User: One tyrosine stands out at this site on the tail terminator of an unclassified Streptomyces: it sits on a strand, beside a surface of proline-rich loops.

The target sequence is MTAQVAAAITAESGKPVGLGKMPRSDDGVTPVLPPYHILYSIDSTFDGAPFTDENEDAHLVYQVTSVSGPDPEIPQSGGDQTQTEWLADKARIALLGRNPTTGAWLHNITAPGYQCMSRGIDIEPGAVPDPADGIMSYVQRFRFDLTPTT

The starting minibinder is SNPDDGELVTPKELRQIVADLERFAKDPDVNRDQRLLTGPVIKMLRKFAKKGILTHKEYRRTMRMQMHLLRQLQ

The predicted pose of the binder on its target:
């Protein structure tokens, strides 16, 4: 499921997604400079007694941190609120967006043996203060509520 | 603001900056993630300079960016 969330975000923003840390380039070693996202798996909770019911509903919380930084194509650029909010908007579209014709989720995101009942914003703390270092970040937490398919 | 913030980094200054960063990137006593980040930072500085927009302000901001990003590698 985490890999599908990351892929959906990249499909919308065109930017790499690091899993719990700064993303790496195709060589798997070299860090990629902003703009990018970092995806955190914050919480996984199950309704009911965890030892007696294998078919419990699941509640997953992911944090997406959208990170902007200097852009060599823009003079005197640094991380700014407009770029950061654009990245965050792309993450929101990726995870909460719907096809305007069919009403289906824009990106299918599944876990084996579960279907997604709902998706939403859990909390959106927003921009992280500290723009002096050329970096600006925007924090979003998304909630996915899943039910067993059986 | 520093009064020379708008002044461009000269080619001589850029050569010295890159040499210092390359030496830093090869120092085994420097944190590995910090060494790995230095290559992309050098590339960014060279791109700014090639476009004629590498001011002293932009150079200092890039160095602070490098320090901030270390926290995201760890």
């Amino acid at each position: 499921m985490t890999a599908q969330v990351a892929a959906a975000i990249t499909a919308e923003s065109g930017k790499p997604v690091g899993l719990g840390k700064m993303p790496r380039s195709d060589d798997g070693v070299t860090p990629v400079l902003p703009p990018y996202h970092i995806l955190y798996s914050i919480d996984s909770t199950f309704d009911g007694a965890p030892f007696t019911d294998e078919n419990e509903d699941a509640h997953l919380v992911y944090q997406v941190t959208s990170v902007s930084g200097p852009d060599p194509e823009i003079p005197q650029s640094g991380g700014d609120q407009t770029q950061t909010e654009w990245l965050a908007d792309k993450a929101r579209i990726a995870l909460l967006g719907r096809n305007p014709t069919t009403g289906a989720w824009l990106h299918n995101i599944t876990a084996p043996g579960y279907q997604c009942m709902s998706r939403g914003i859990d909390i959106e703390p927003g921009a992280v203060p500290d723009p002096a270092d050329g970096i600006m970040s925007y924090v979003q937490r998304f909630r996915f509520d899943l039910t067993p398919t059986t | 603001s520093n009064p020379d913030d708008g002044e461009l980094v000269t080619p001589k200054e850029l050569r010295q900056i890159v040499a210092d960063l390359e030496r830093f990137a090869k120092d085994p006593d420097v944190n590995r993630d910090q060494r790995l980040l230095t290559g992309p930072v050098i590339k960014m500085l060279r791109k700014f300079a090639k476009k004629g927009i590498l001011t002293h302000k932009e150079y200092r901001r890039t160095m602070r960016m490098q320090m901030h990003l270390l926290r995201q590698l760890q």

How do they meet?

Reply: The binder's second helix lies along target P31, L33 and P72, while its third reaches M22, I135, D133 and that tyrosine, Y36. All structures and binding changes here are computed by a model, and none is measured.

User: Take L to F at position 73, in the third helix, where the leucine rests on target M22 and P31. Claim: this variant and the starting design are predicted to bind about equally. True or false?

Reply: False; the variant is predicted to bind better and becomes the current lead. F73 lies against target I38, T65 and V67 and makes a backbone hydrogen bond with M22. The larger ring probably covers more nonpolar surface.

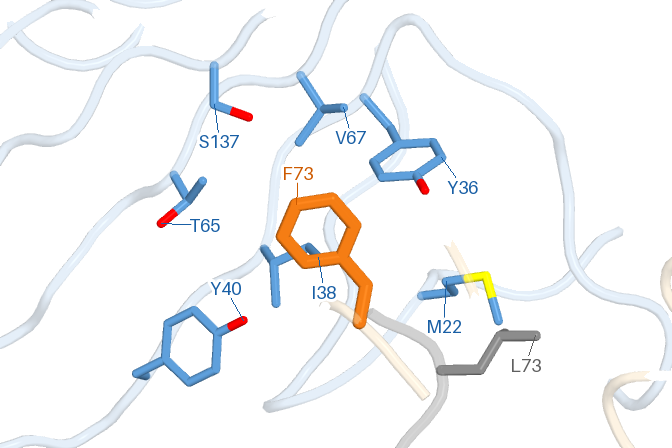
L to F at position 73 near target M22, I38, T65 and V67, with the old binder overlaid on the new pose: old side chain gray, new one orange, target residues blue. Only one of the repeated predictions is pictured each time, with dashes for its possible hydrogen bonds; the text follows the consensus of the predictions, so the two can differ.

User: Next are K to L at position 51 and R to Q at position 64. They replace salt bridges to target E73 and D133, respectively. Is this variant predicted to bind more tightly than the current lead?

Reply: No, far less tightly, and the model finds no reliable placement for it. Removing positive charges that face acidic residues may hurt, but neither mutation is isolated.

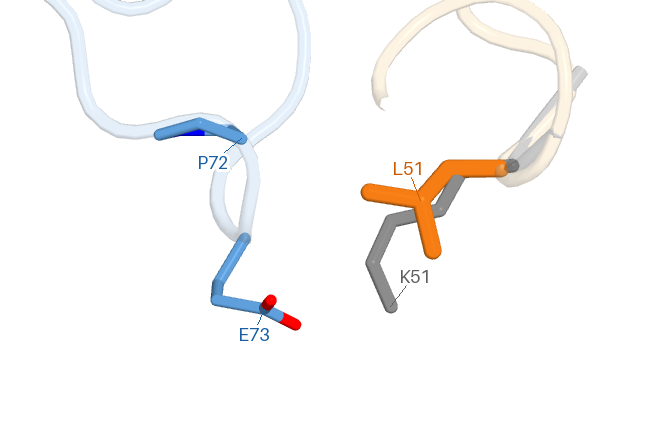
K to L at position 51, overlaid on the earlier pose near target P72 and E73.

User: Quick check on D to S at position 27, a loop residue with no lasting target contact: predicted gain, loss or wash?

Reply: A loss. The serine also stays clear of the target, while binder H68 loses its hold on target D133. The effect is presumably indirect, and the contacts do not show its cause.

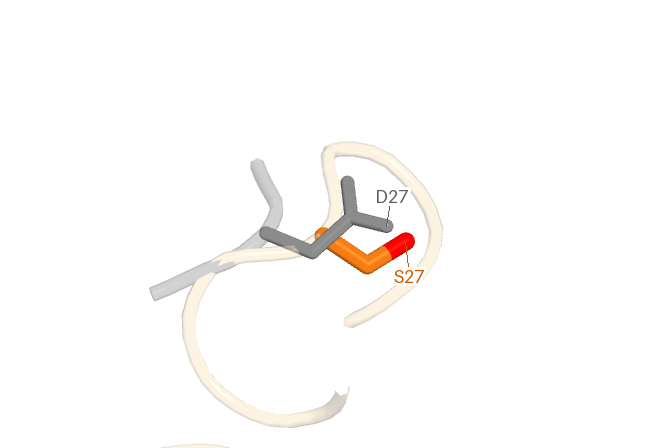
D to S at position 27, with the old binder overlaid on the new pose and no target residue close enough to draw.

User: Now F to M at position 48 and H to W at position 68. F48 touches target P72; H68 hydrogen-bonds to D133 and touches I135. Predicted binding stays about equal: true or false?

Reply: False; it is worse, with no dependable pose. Methionine gives up a flat ring against proline, and tryptophan may crowd its neighbors. Either could be responsible.

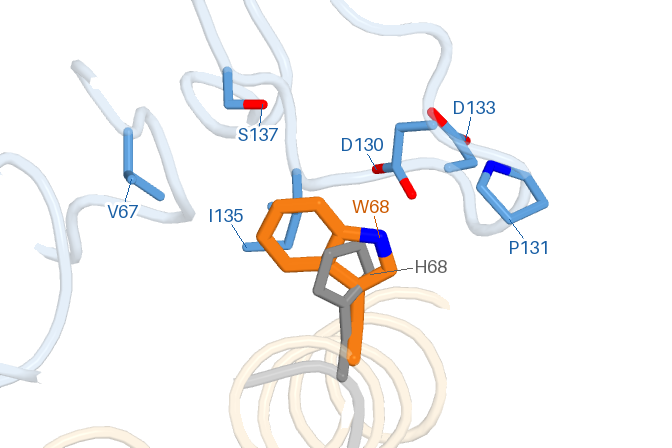
H to W at position 68 near target D133 and I135.

User: M44, in the second helix, sits against target L33 and P70. Does M to A at position 44 tighten predicted binding?

Reply: No, it weakens it. Alanine keeps no consistent contact, so in this setting it probably leaves nonpolar surface uncovered.

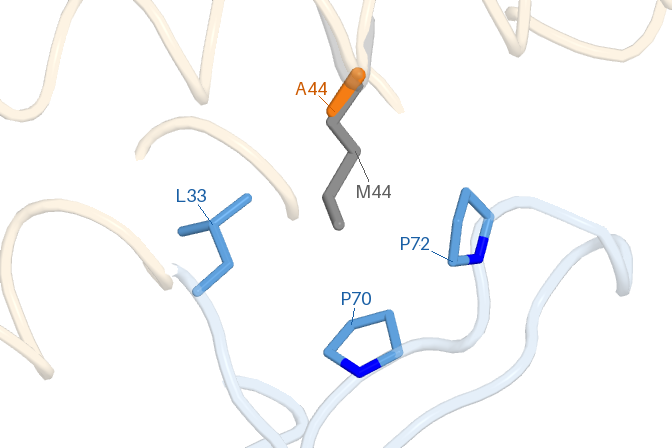
M to A at position 44 near target L33, P70 and P72.

User: Consider P to A at position 40 with R to N at position 64. The proline touches target T30 and L33; the arginine pairs with D133 and hydrogen-bonds to the A132 backbone. Predicted gain, loss or wash?

Reply: A large gain, making this the current lead. A40 keeps L33, and N64 hydrogen-bonds to the D133 backbone. Binder V41 now reaches L33 and F48 adds P70 and D71, although H68 releases D133. Removing proline may relax the helix, and asparagine may fit the loop better, but the credit cannot be divided.

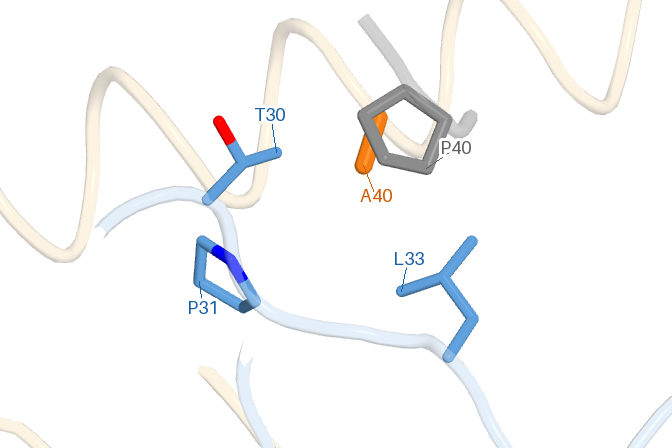
P to A at position 40 near target T30, P31 and L33.

User: Try L to E at position 36 and K to H at position 47. L36 covers target V29 and P31, and K47 touches P72. True or false: the variant matches the current lead in predicted binding.

Reply: False; it is far worse, and the binder docks differently. E36 pairs with target R24, while H47 lands on P125, V128 and P129. A charge facing a nonpolar patch may help displace the helix.

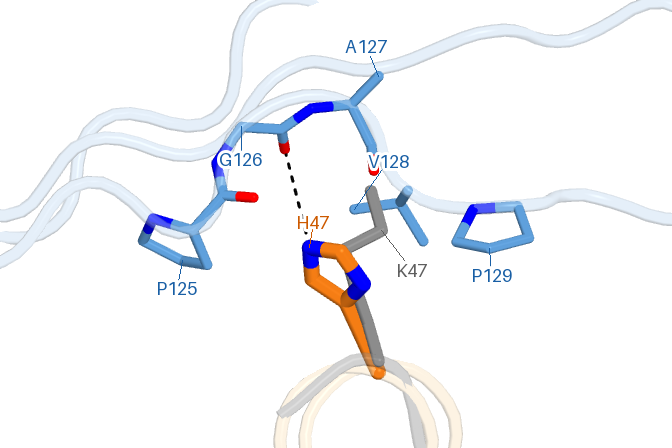
K to H at position 47 near target P125, V128 and P129, with the old binder overlaid on the new pose.

User: What about L to W at position 36 with F to Y at position 48? L36 covers target V29 and P31, and F48 lies along P70, D71 and P72. Is tighter binding predicted?

Reply: No, much weaker, and the model cannot settle on a pose. Tryptophan's bulk or tyrosine's hydroxyl may not fit these close contacts.

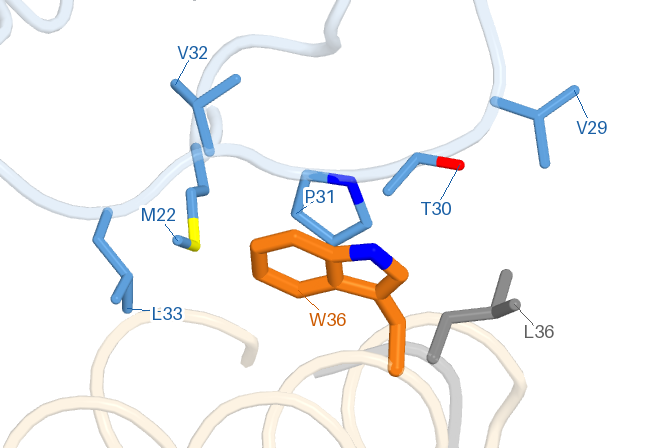
L to W at position 36 near target V29, T30 and P31.

User: Take K to H at position 51 and R to N at position 61. K51 touches target P72 and pairs with E73; R61 pairs with D133 and hydrogen-bonds to the G78 backbone. Does the prediction show a gain, loss or wash?

Reply: A large loss, with no trustworthy pose. Both replacements are shorter and largely uncharged, so they probably cannot sustain those salt bridges.

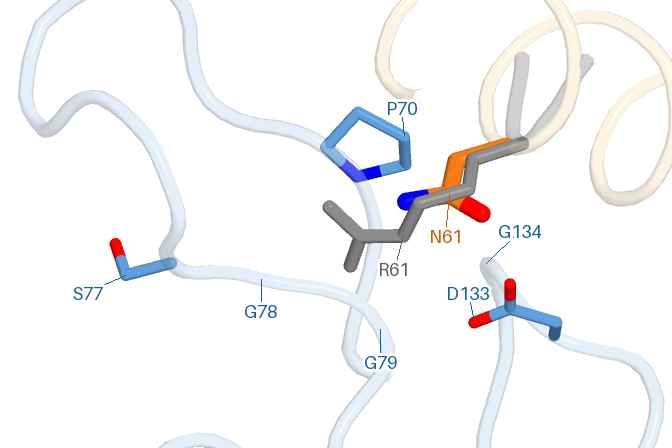
R to N at position 61, overlaid on the earlier pose near target G78, D133 and G134.

User: Next, D to K at position 33 and L to Q at position 69. Binder D33 pairs with target R24, and L69 nestles against M22, P34 and I135. Claim: predicted binding is about the same. True or false?

Reply: False; it is far worse, and the placement is uncertain. Lysine would face a like charge, and glutamine puts a polar group in a greasy patch. Either might be enough.

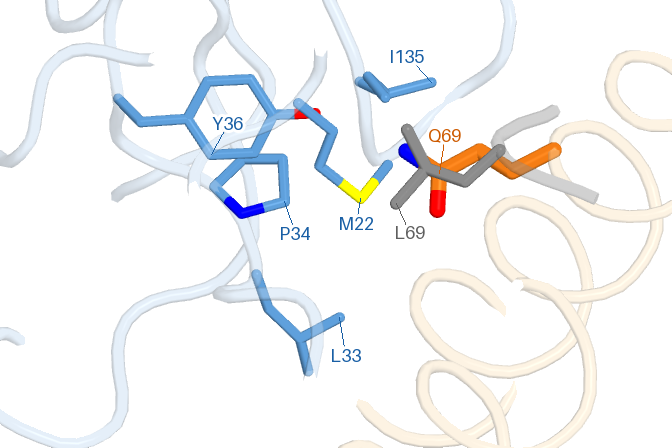
L to Q at position 69, overlaid on the earlier pose near target M22, P34 and I135.

User: Binder I53, in a loop, touches target P72 and P75. Does I to V at position 53 give tighter predicted binding?

Reply: No, looser. Valine keeps P75 but loses P72, suggesting that isoleucine's extra carbon is needed to span both.

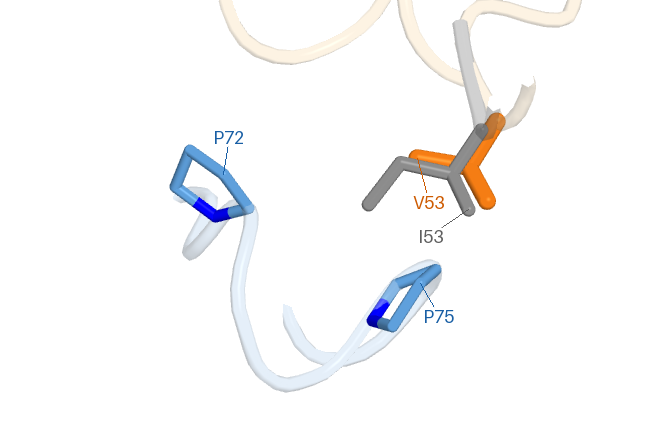
I to V at position 53 near target P72 and P75.

User: Now M to N at position 65 with L to Y at position 69. M65 contacts target L33, P34, P70 and I135; L69 contacts M22, P34 and I135. Predicted gain, loss or wash?

Reply: A large loss, with no reliable pose. Both mutations bring polar groups to the nonpolar middle of the interface and change its shape, which probably spoils the fit.

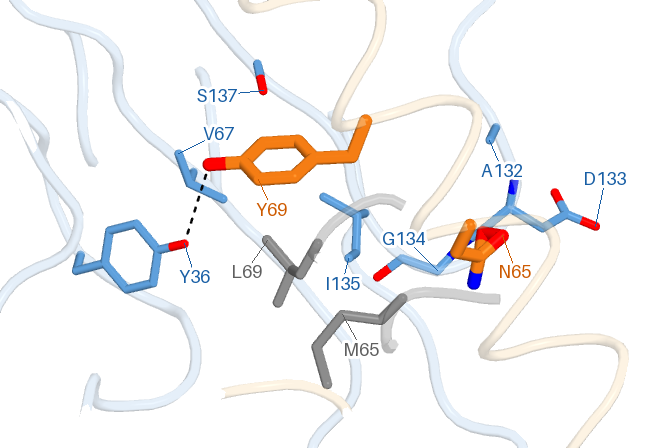
M to N at position 65 and L to Y at position 69 near target Y36, D133 and I135.

User: Consider N to P at position 64 and F to Y at position 73. N64 hydrogen-bonds to the target's D133 backbone, and in the current lead F73 rests on M22 and P31. About equal in the prediction: true or false?

Reply: False; it is far worse, and no clear pose emerges. Proline cannot donate a hydrogen bond and may kink the third helix, while tyrosine's hydroxyl may lack a partner.

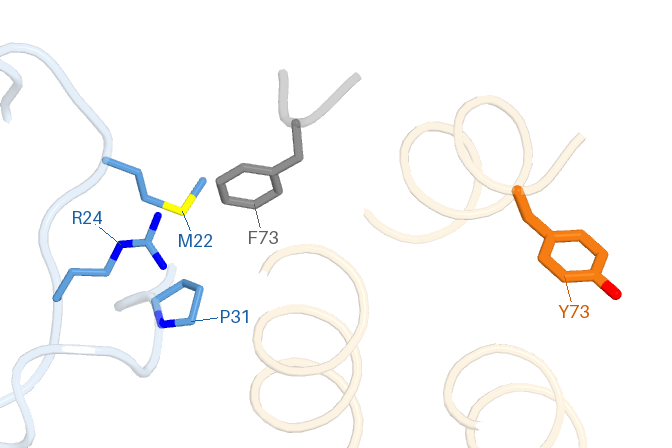
F to Y at position 73, overlaid on the earlier pose near target M22, R24 and P31.

User: With F48 lying along target P70, D71 and P72, is F to I at position 48 expected to bind more tightly?

Reply: No, far less tightly. Isoleucine keeps only P72; binder K51 and I53 lose that proline, and L37 loses P31. Since isoleucine is also nonpolar, the ring's shape seems to matter, perhaps by seating its neighbors too.

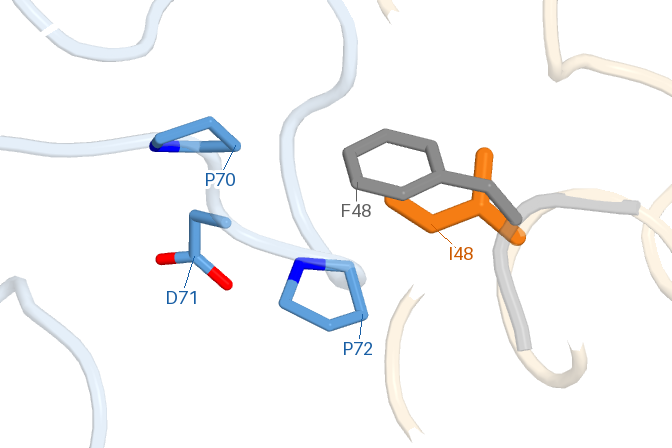
F to I at position 48 near target P70, D71 and P72.

User: Take M to A at position 44, this time with E to L at position 58. M44 now touches target L33 and P72, and E58, in the third helix, just grazes P70. Predicted gain, loss or wash?

Reply: A gain, and this becomes the current lead. A44 only brushes L33, but L58 settles onto P70, and binder R61 gains a hydrogen bond to the target's Q76 backbone. Leucine may cover surface that the shorter alanine leaves open. The alanine alone fares worse in an earlier background, but leucine is never tried alone, so that remains an inference.

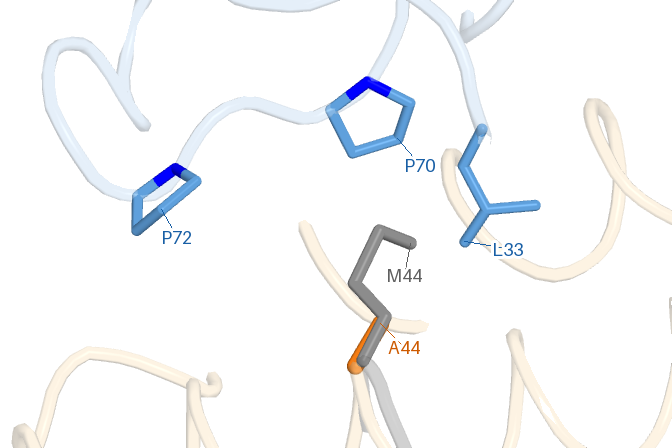
M to A at position 44 near target L33, P70 and P72.

User: Try D to E at position 33 with F to L at position 73. D33 pairs with target R24, and F73 covers M22 and P31. Claim: the variant and the current lead are predicted to bind about equally. True or false?

Reply: False; the variant is worse. E33 keeps the salt bridge, but L73 retains only M22, and binder L36 shifts from P31 to T30. That fits the earlier preference for phenylalanine, though the longer acid could contribute.

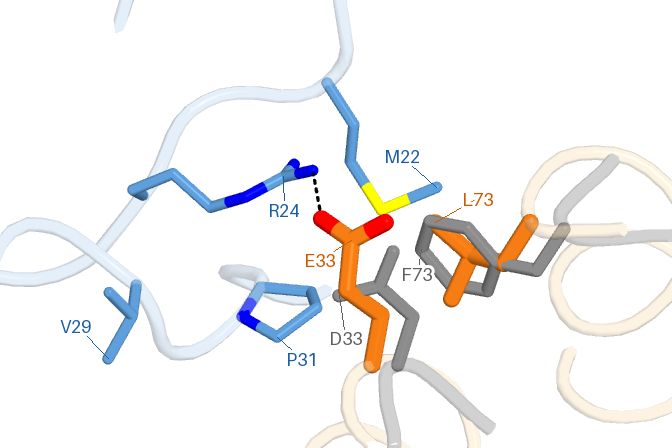
F to L at position 73 and D to E at position 33 near target M22, R24 and P31.

User: What about A to N at position 40 and F to P at position 73? A40 touches target L33, and F73 covers M22 and P31. Is predicted binding tighter?

Reply: No, much weaker, with no convincing pose. Asparagine sets a polar group against leucine, while proline removes the aromatic ring and may distort the helix end.

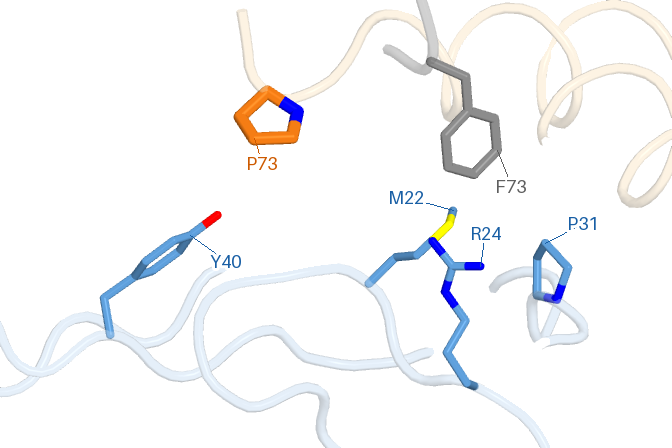
F to P at position 73, overlaid on the earlier pose near target M22, R24 and P31.

User: Which design comes out best overall?

Reply: The one carrying F73, A40, N64, A44 and L58. It is predicted to bind far better than the start, and its modelled interface is well defined.

Its sequence is SNPDDGELVTPKELRQIVADLERFAKDPDVNRDQRLLTGAVIKALRKFAKKGILTHKLYRRTMNMQMHLLRQFQ

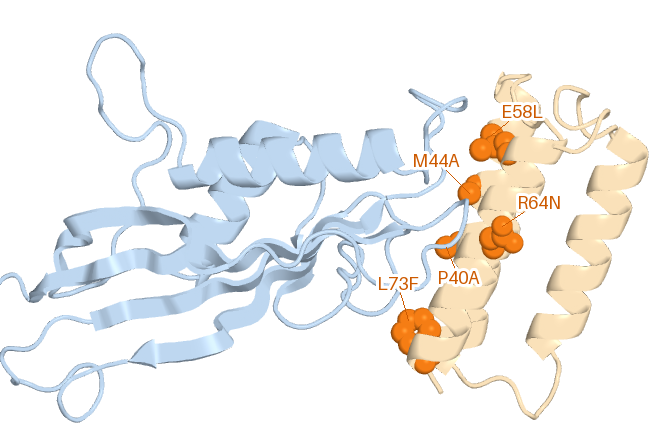
The final complex, with the target pale blue, the binder pale orange and side chains that differ from the start as orange spheres.

User: So what does this target want from a binder?

Reply: The predictions favor close nonpolar cover of its proline-rich loops. Single mutations give the clearest evidence: phenylalanine at binder position 48 against target P70 and P72, isoleucine at 53 spanning P72 and P75, and phenylalanine at 73 near M22.

Paired mutations support the rest less directly. Binder L36 suits target V29 and P31, M65 and L69 suit the patch around P34 and I135, and a small A40 fits beside L33. Alanine at 44 is favored only alongside L58. Around this core, the predictions favor an acid at binder position 33 for target R24, lysine at 51 for E73, arginine at 61 for D80 and D133, and asparagine at 64 for the D133 backbone.

They disfavor polar or oversized groups on the nonpolar patches, prolines in the contact helices, and losing the charges at 33, 51 and 61. Even binder D27, away from the interface, is best kept.